Mutating a nanobody against a bacterial DUF59 domain-containing protein

Target sequence: MNEQLENKVWDVLKSVYDPELPVNIVELGLIYKVAVDGQGAAKIVMTLTSPTCAVAEILPRIVETKAKSVEGITNVEVEITWDPPWTKDRMSHLAKVALNLL

Starting nanobody, numbered sequentially like the target: EVQLVESGGGLVQPGGSLRLSCVGSGRVVSTYSIGWYRQAPGQEPEFLARITTADLTIYADSVKGRFTISRDLAKSTVYLQMDYLKPEDTAVYYCNAWSFYGGVNAWGQGTQVTVSS

Predicted structure:
Amino acid sequence: MNEQLENKVWDVLKSVYDPELPVNIVELGLIYKVAVDGQGAAKIVMTLTSPTCAVAEILPRIVETKAKSVEGITNVEVEITWDPPWTKDRMSHLAKVALNLL
Amino acid sequence: EVQLVESGGGLVQPGGSLRLSCVGSGRVVSTYSIGWYRQAPGQEPEFLARITTADLTIYADSVKGRFTISRDLAKSTVYLQMDYLKPEDTAVYYCNAWSFYGGVNAWGQGTQVTVSS
């Protein structure tokens, strides 16, 4: 059950985009961990491309809202971390394709 | 309103350099991430470089080490410095302003770069 819910959470997060890069946050490598327990409580560990981004507080709220939309999720906690810091090497091949599709 | 104007294109010999400018209206250059793209005849558009408002820079592998994106807020301008130019770099070069949550996807009219003997 929790693995299926975890996969559904990963899928909905692909609809969440970075404010400044035309790439969704999953392909950009901003989501470090998704864990869902047996009660449907989700813990999402994520980062940002820069801690100084003026819109940095909006992204965790969008992530929380999107994860909550998954049927079976009862609670969502989003943790922002910079350990490890995000680097460009975390971008997937699909992220590089997305940069061309503007 | 968002307006972008590219300039600095021209004819250059292989191995040469050019600096392109993207001048943004108002506060466009300080407010949005700015990218450079190019399109050669018969080819799809190609991403080259992008700079965010926090000065994170991302480059396509094809131009890494040869092209440099930079921002001068006092001049409301984003530059693309292009070094060691090759005939394959011949294209129309466009700048783009992007903000997902601001609903901005704006393009300039382009500037021609031709690399030829």

None of these binders has been made or tested, and every structure and binding effect is a prediction.

Could you tell me whether A54Q/L56D/N105Q improves affinity over the starting design, our first reference? No, predicted affinity drops sharply, and the variant cannot be placed reliably on the target. In the reference, L56 of CDR2 rests against target T49, W86 and K88, while binder A54 and N105 only graze the surface. Aspartate puts a charge in place of that nonpolar contact, a plausible cost, though either glutamine could contribute.

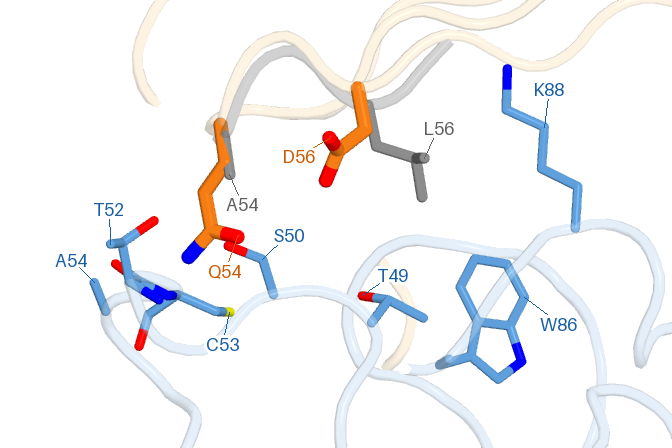
L56D and A54Q, overlaid on the reference pose near target T49, W86 and K88, with old side chains gray, new ones orange and target residues blue. These views use one predicted model apiece and draw its polar contacts as dashes; the text follows the consensus of the predictions, so the two can differ.

How would you characterise the effect of T53I/L56F? It is strongly unfavourable in the model. Isoleucine keeps the backbone hydrogen bond from binder position 53 to target E20, but has no hydroxyl to make threonine's side-chain bond. F56 still meets target T49 and W86 but loses K88, and binder T52 loses target L21. The bulkier pair may displace CDR2.

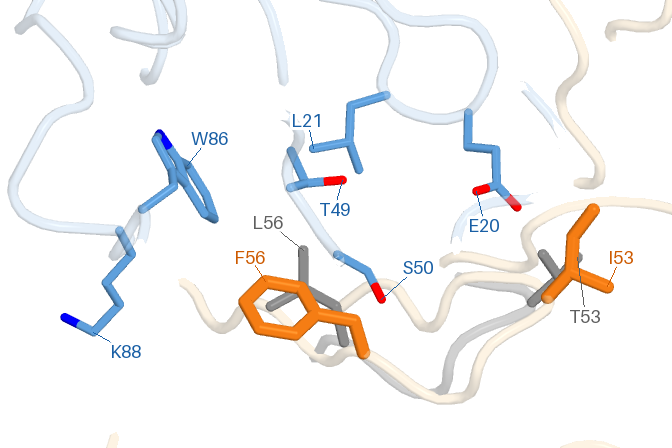
L56F and T53I beside target E20, L21, T49 and W86.

Does L56F/N105D disrupt association with the target? Yes, predicted association is badly disrupted, and no dependable complex emerges. Phenylalanine at 56 is common to this variant and the previous one, suggesting that a rigid ring fits poorly beside target W86. However, D105 also brings a charge near the greasy target L102.

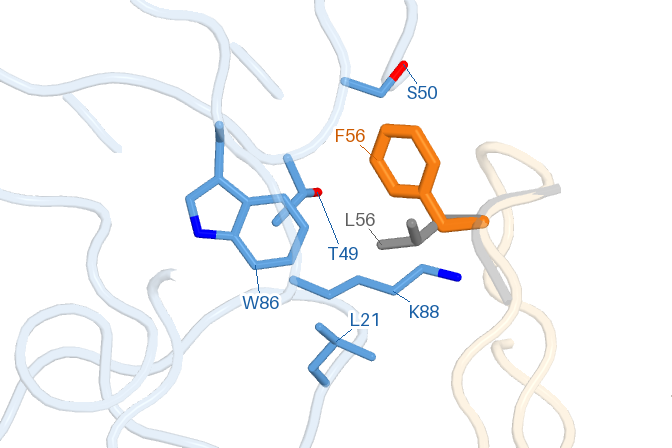
L56F overlaid on the reference pose near target T49, W86 and K88.

Can N96D/Y101F be regarded as beneficial? No, it is predicted to be highly detrimental, leaving the binding mode uncertain. In the reference, Y101 of CDR3 lies against target Y17, P19 and I62 and hydrogen bonds to the backbone of Y17. Phenylalanine keeps the ring but lacks the hydroxyl for that bond. The new charge at binder position 96, close to target L102, may hurt too.

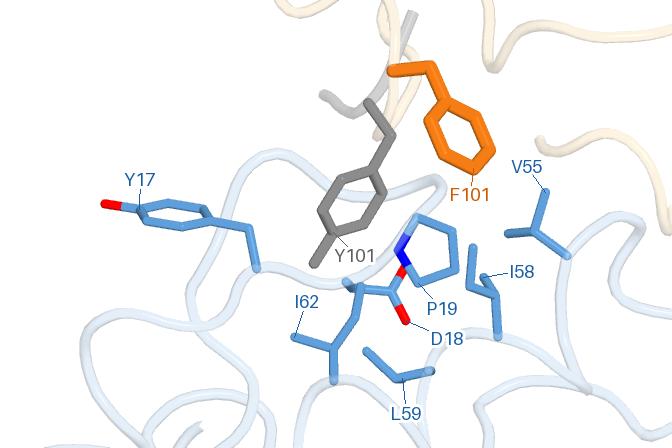
Y101F among target Y17, P19 and I62.

Does S33G/F100L/N105Y improve affinity? No, computed affinity falls steeply, and the variant finds no convincing position. S33 in CDR1 hydrogen bonds to the backbone of target E20, which a glycine, having no side chain, cannot do in the same way. Leucine also replaces the ring that covers target Y17 and P19, and tyrosine adds bulk near target L102, so the blame cannot be assigned.

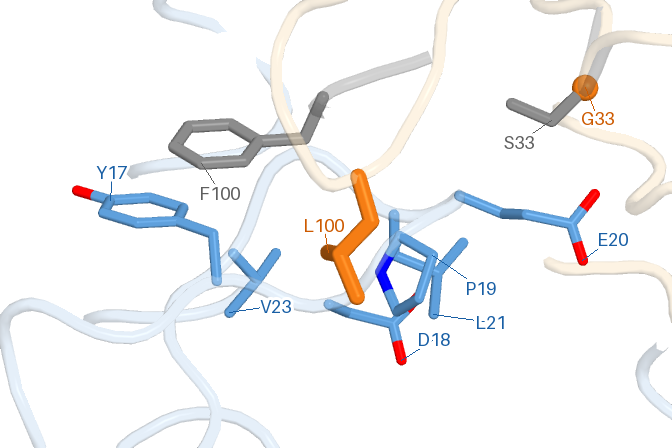
F100L and S33G overlaid on the reference pose near target Y17, P19 and E20.

What is the effect of V28T/T31K on binding? It is neutral: predicted binding is essentially unaltered. Neither CDR1 position touches the target consistently before or after, which probably explains why more polar side chains are tolerated. A salt bridge appears elsewhere, between binder D61 and target K96, without evident benefit. The reference stays.

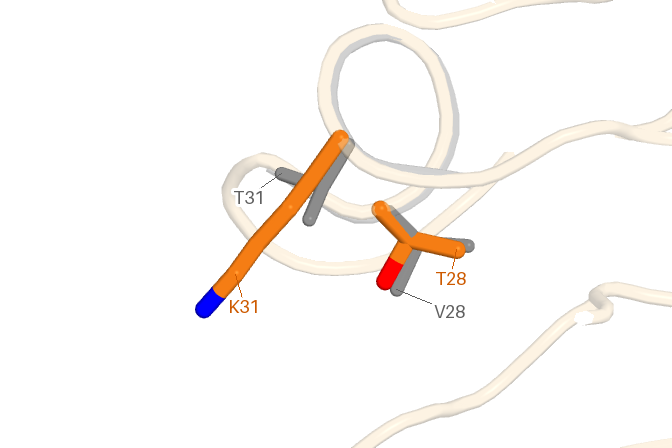
V28T and T31K, with no target residue close enough to be drawn.

Does T57W/I58Y disrupt association? Yes, severely in the prediction, which yields no trustworthy arrangement. In the reference, the backbone of binder T57 hydrogen bonds to target K88, and I58 sits against target M91. Two large aromatics may crowd this stretch of CDR2 and pull its backbone out of reach.

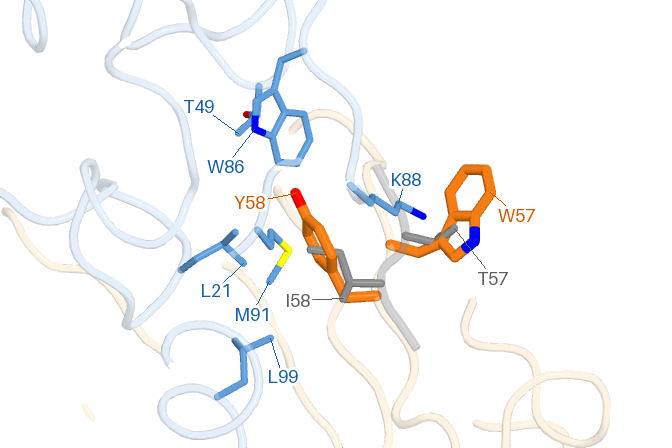
I58Y and T57W near target W86, K88 and M91.

Is N96V/S99L/Y101M beneficial for engaging the target? No, it is expected to be very detrimental, and the complex is poorly defined. Binder N96 and S99 only brush target L102 and P19, respectively, so the clearest sacrifice is Y101. Methionine offers neither its flat ring nor its hydroxyl, and the added hydrophobic side chains apparently do not compensate.

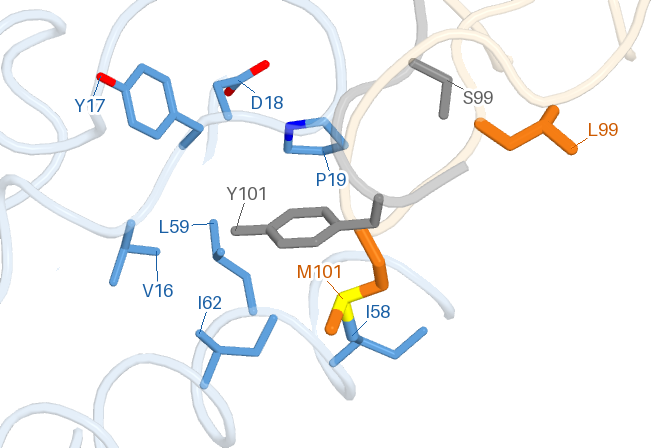
Y101M and S99L near target Y17, P19 and I62.

Could you tell me whether W98Y/F100S improves affinity? Yes, predicted affinity improves. Both mutations shrink CDR3 side chains. Y98 keeps tryptophan's contacts with target E20, P22 and L102 and adds L21. S100 gives up phenylalanine's contact with target Y17 but hydrogen bonds to the backbone of D18, while the main-chain bond to P19 survives. The salt bridge from binder D61 to target K96 also appears. A closer fit to this target loop may explain the gain, though neither mutation is isolated. This variant becomes the reference.

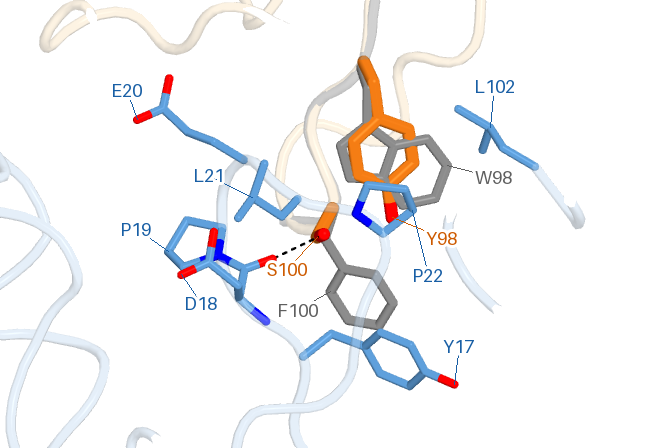
W98Y and F100S along target Y17 to P22 and beside L102.

How would you characterise Y32A/S100L? It is neutral, with modelled binding about the same. Binder position 32 only skims target E20, as tyrosine or alanine. L100 trades serine's bond to target D18 for contact with Y17 and keeps the main-chain bond to P19. Elsewhere, binder Y101 loses its hydrogen bond to target Y17, and N105 loses target L102, so gains and losses may cancel. Leucine's acceptability here points suspicion at its partners in S33G/F100L/N105Y. The reference is unchanged.

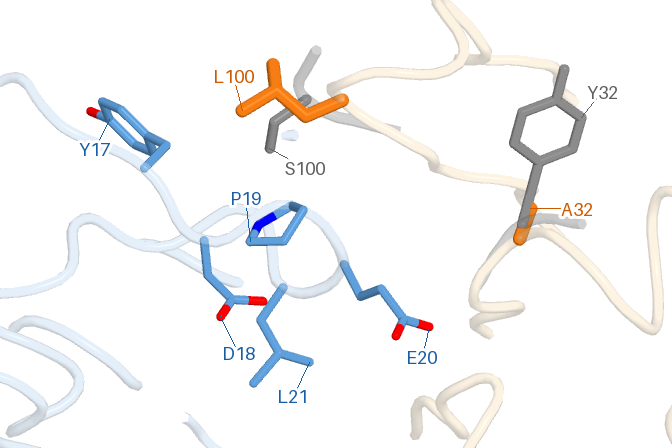
S100L and Y32A near target Y17, D18, P19 and E20.

Does Y32F/L56P/Y98R disrupt association? Yes, computed association suffers greatly, with no settled binding mode. Arginine replaces the ring lying against target E20, L21, P22 and L102, putting a charge on a largely nonpolar patch. Proline at 56 constrains the CDR2 backbone. Either seems a likelier cause than Y32F, since that position has just tolerated alanine.

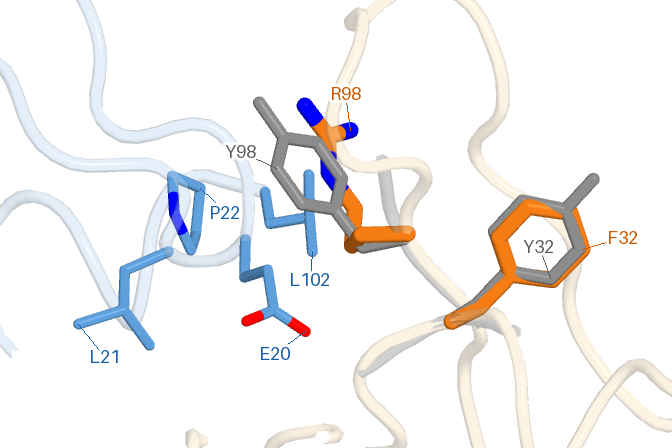
Y98R and Y32F overlaid on the reference pose near target E20, P22 and L102.

Can A54S/L56V/S100R be regarded as beneficial? Yes, it is predicted to be beneficial. R100 loses serine's bond to target D18 but lies along Y17 and P19, keeping the main-chain bond to P19; its long aliphatic stem may suit those rings. In CDR2, S54 lightly touches target S50, T52 and now C53, while V56 retreats to glancing contact with target T49, S50 and W86. Binder T57 gains a side-chain hydrogen bond to target K88, and Y101 gains contact with Y17, although Y98 loses L21. The smaller valine may let CDR2 settle, but the credit belongs to the set, which is carried into the new reference.

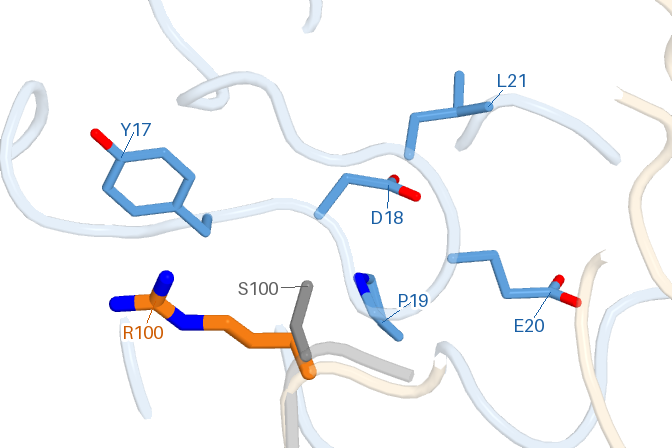
S100R beside target Y17, D18 and P19.

Does R100K/Y101L improve affinity? No, predicted affinity drops greatly. Lysine reproduces arginine's contacts with target Y17 and P19, including the main-chain bond. L101, however, retains only target P19, losing Y17, I62 and the hydrogen bond. The contacts therefore implicate the missing tyrosine.

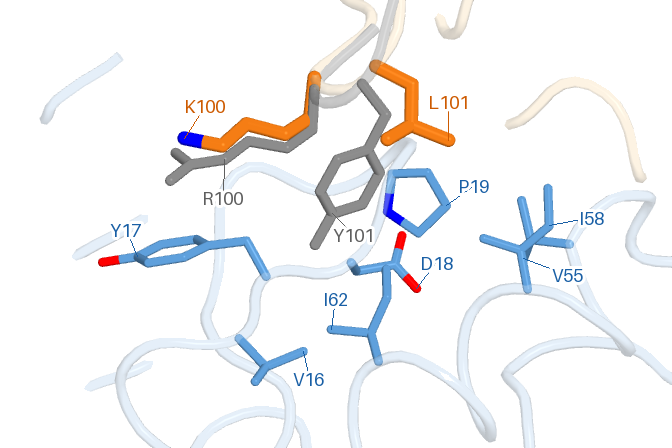
Y101L and R100K near target Y17, P19 and I62.

What is the effect of V56F/Y101P? It is strongly unfavourable in the prediction, and the nanobody has no reliable placement. A ring returns to the position beside target W86 where valine makes only light contact. Proline removes the aromatic face and hydroxyl that engage target Y17 and may also bend CDR3. Either change could suffice.

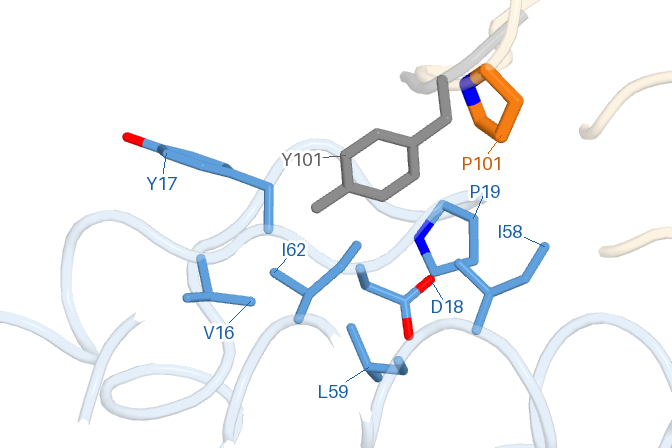
Y101P near target Y17, P19 and I62.

Does T53S/S54R/Y101F disrupt association? Yes, modelled association is heavily disrupted, and the geometry becomes doubtful. Serine could in principle keep threonine's hydrogen bond to target E20, but arginine adds considerable bulk beside target S50, T52 and C53. F101 again lacks the hydroxyl. Since Y32A/S100L loses that hydrogen bond at little net cost, its absence may not be the whole explanation.

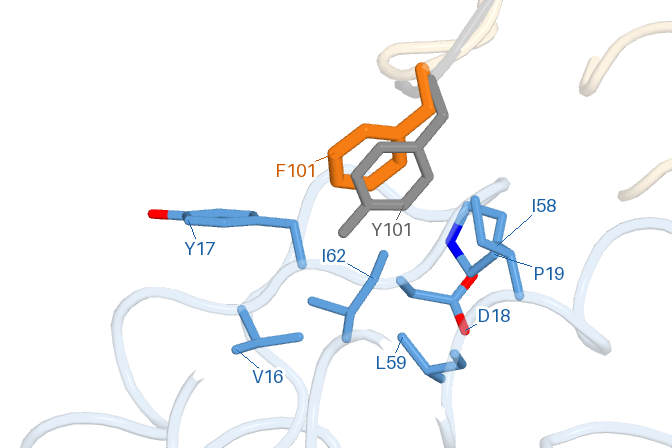
Y101F overlaid on the reference pose near target Y17, P19 and I62.

Is Y98W/S99N beneficial? No, it is predicted to be markedly detrimental. W98 keeps target E20 and P22 but loses L102, while N99 just reaches target V55 as well as P19. Tryptophan does touch L102 in the starting design, so its fit may depend on its neighbours. These modest contact changes do not fully explain so large a loss.

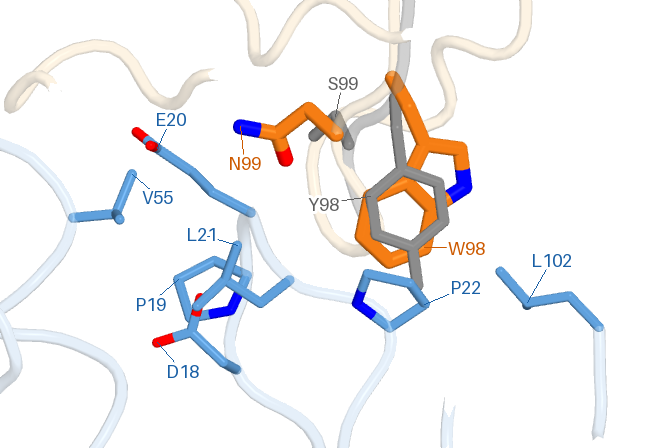
Y98W and S99N near target P19, P22, V55 and L102.

Could you tell me whether T52V/Y98R/Y101L improves affinity? No, expected affinity falls a long way, and no credible complex forms. Valine preserves the shape of binder T52, which lies against target E20 and L21, but removes its hydroxyl. More conspicuously, CDR3 loses both tyrosines that flank the target loop, through mutations already seen in poor variants.

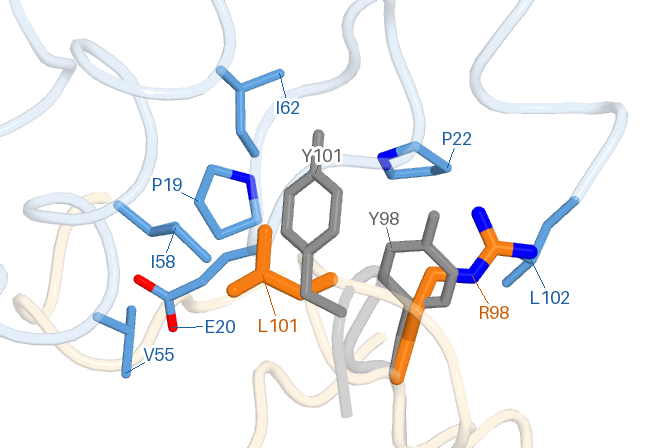
Y101L and Y98R overlaid on the reference pose near target P19, P22, I62 and L102.

How would you characterise S33I/S54N/N105R? Predicted binding suffers badly, with no well-defined orientation. Isoleucine cannot make the hydrogen bond from binder S33 to the backbone of target E20, a limitation it shares with glycine. Asparagine enlarges position 54, and arginine puts a long, charged side chain where N105 now rests against target L102. Their separate effects are unknown.

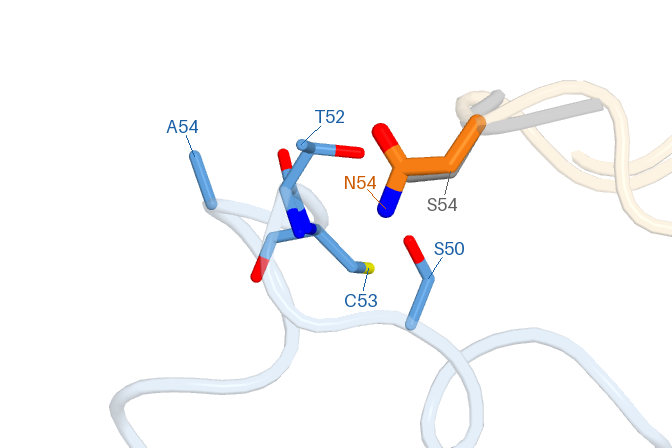
S54N overlaid on the reference pose near target S50, T52 and C53.

Does R50K/N105D disrupt association? Yes, the computed disruption is large, and the variant cannot be positioned with confidence. R50 in CDR2 lies against target L21, and lysine keeps its charge but not its reach or flat guanidinium group. Aspartate at 105 again places a charge beside target L102. Either is a plausible cause, and the reference stays.

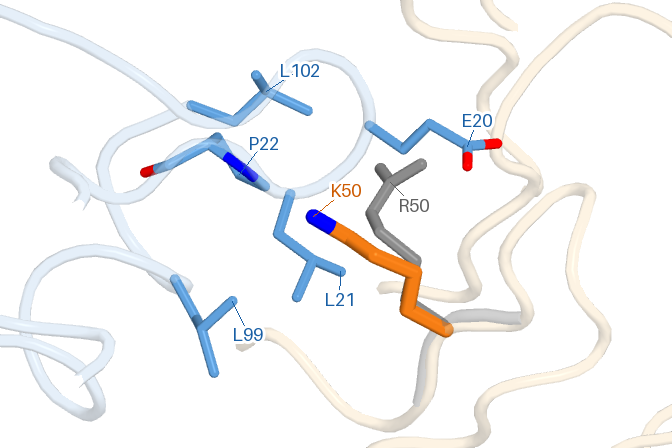
R50K overlaid on the reference pose near target E20, L21 and L102.

The best design overall comes from W98Y/F100S followed by A54S/L56V/S100R. It differs from the start by A54S/L56V/W98Y/F100R and is predicted to bind far better, with a confidently modelled interface.

Final nanobody: EVQLVESGGGLVQPGGSLRLSCVGSGRVVSTYSIGWYRQAPGQEPEFLARITTSDVTIYADSVKGRFTISRDLAKSTVYLQMDYLKPEDTAVYYCNAYSRYGGVNAWGQGTQVTVSS

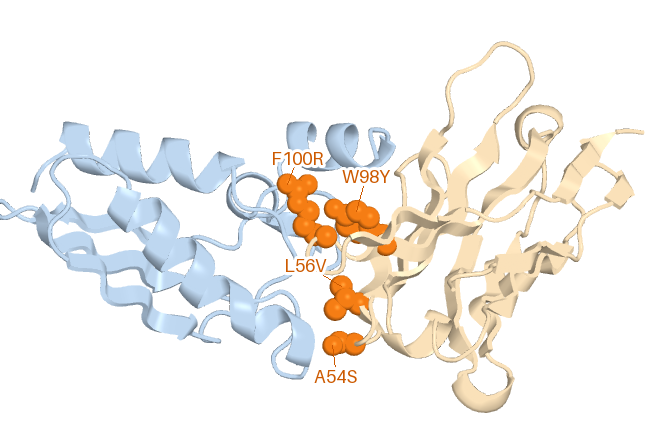
The whole final complex, with the target pale blue, the binder pale orange and side chains that differ from the start as orange spheres.

The predictions favour a binder that grips the target loop from Y17 to P22. Small hydroxyl-bearing residues, binder S33 and T53, hydrogen bond to target E20, while binder R50 and T52 cover L21. Tyrosine is preferred at 98, against target E20, P22 and L102, and at 101, against Y17, P19 and I62. Every variant replacing Y101 fares much worse, though each carries other mutations. Position 100 bonds to target P19 through its backbone and accepts varied side chains, with arginine in the best design.

Around that loop, the models favour compact CDR2 residues, S54 and V56, leaving binder T57 to bond to target K88 and I58 to meet L21, K88 and M91. Framework Y37, F47 and W107, never varied here, supply aromatic surfaces for target L99, N100 and L102, with binder N105 also against L102 and D61 paired with target K96. Binder positions 28, 31 and 32 appear tolerant. The combined mutations argue against bulky side chains at 54 and 56 to 58, aspartate or proline at 56, charges at 96, 98 or 105 near target L102, and removal of the hydroxyls that hold target E20.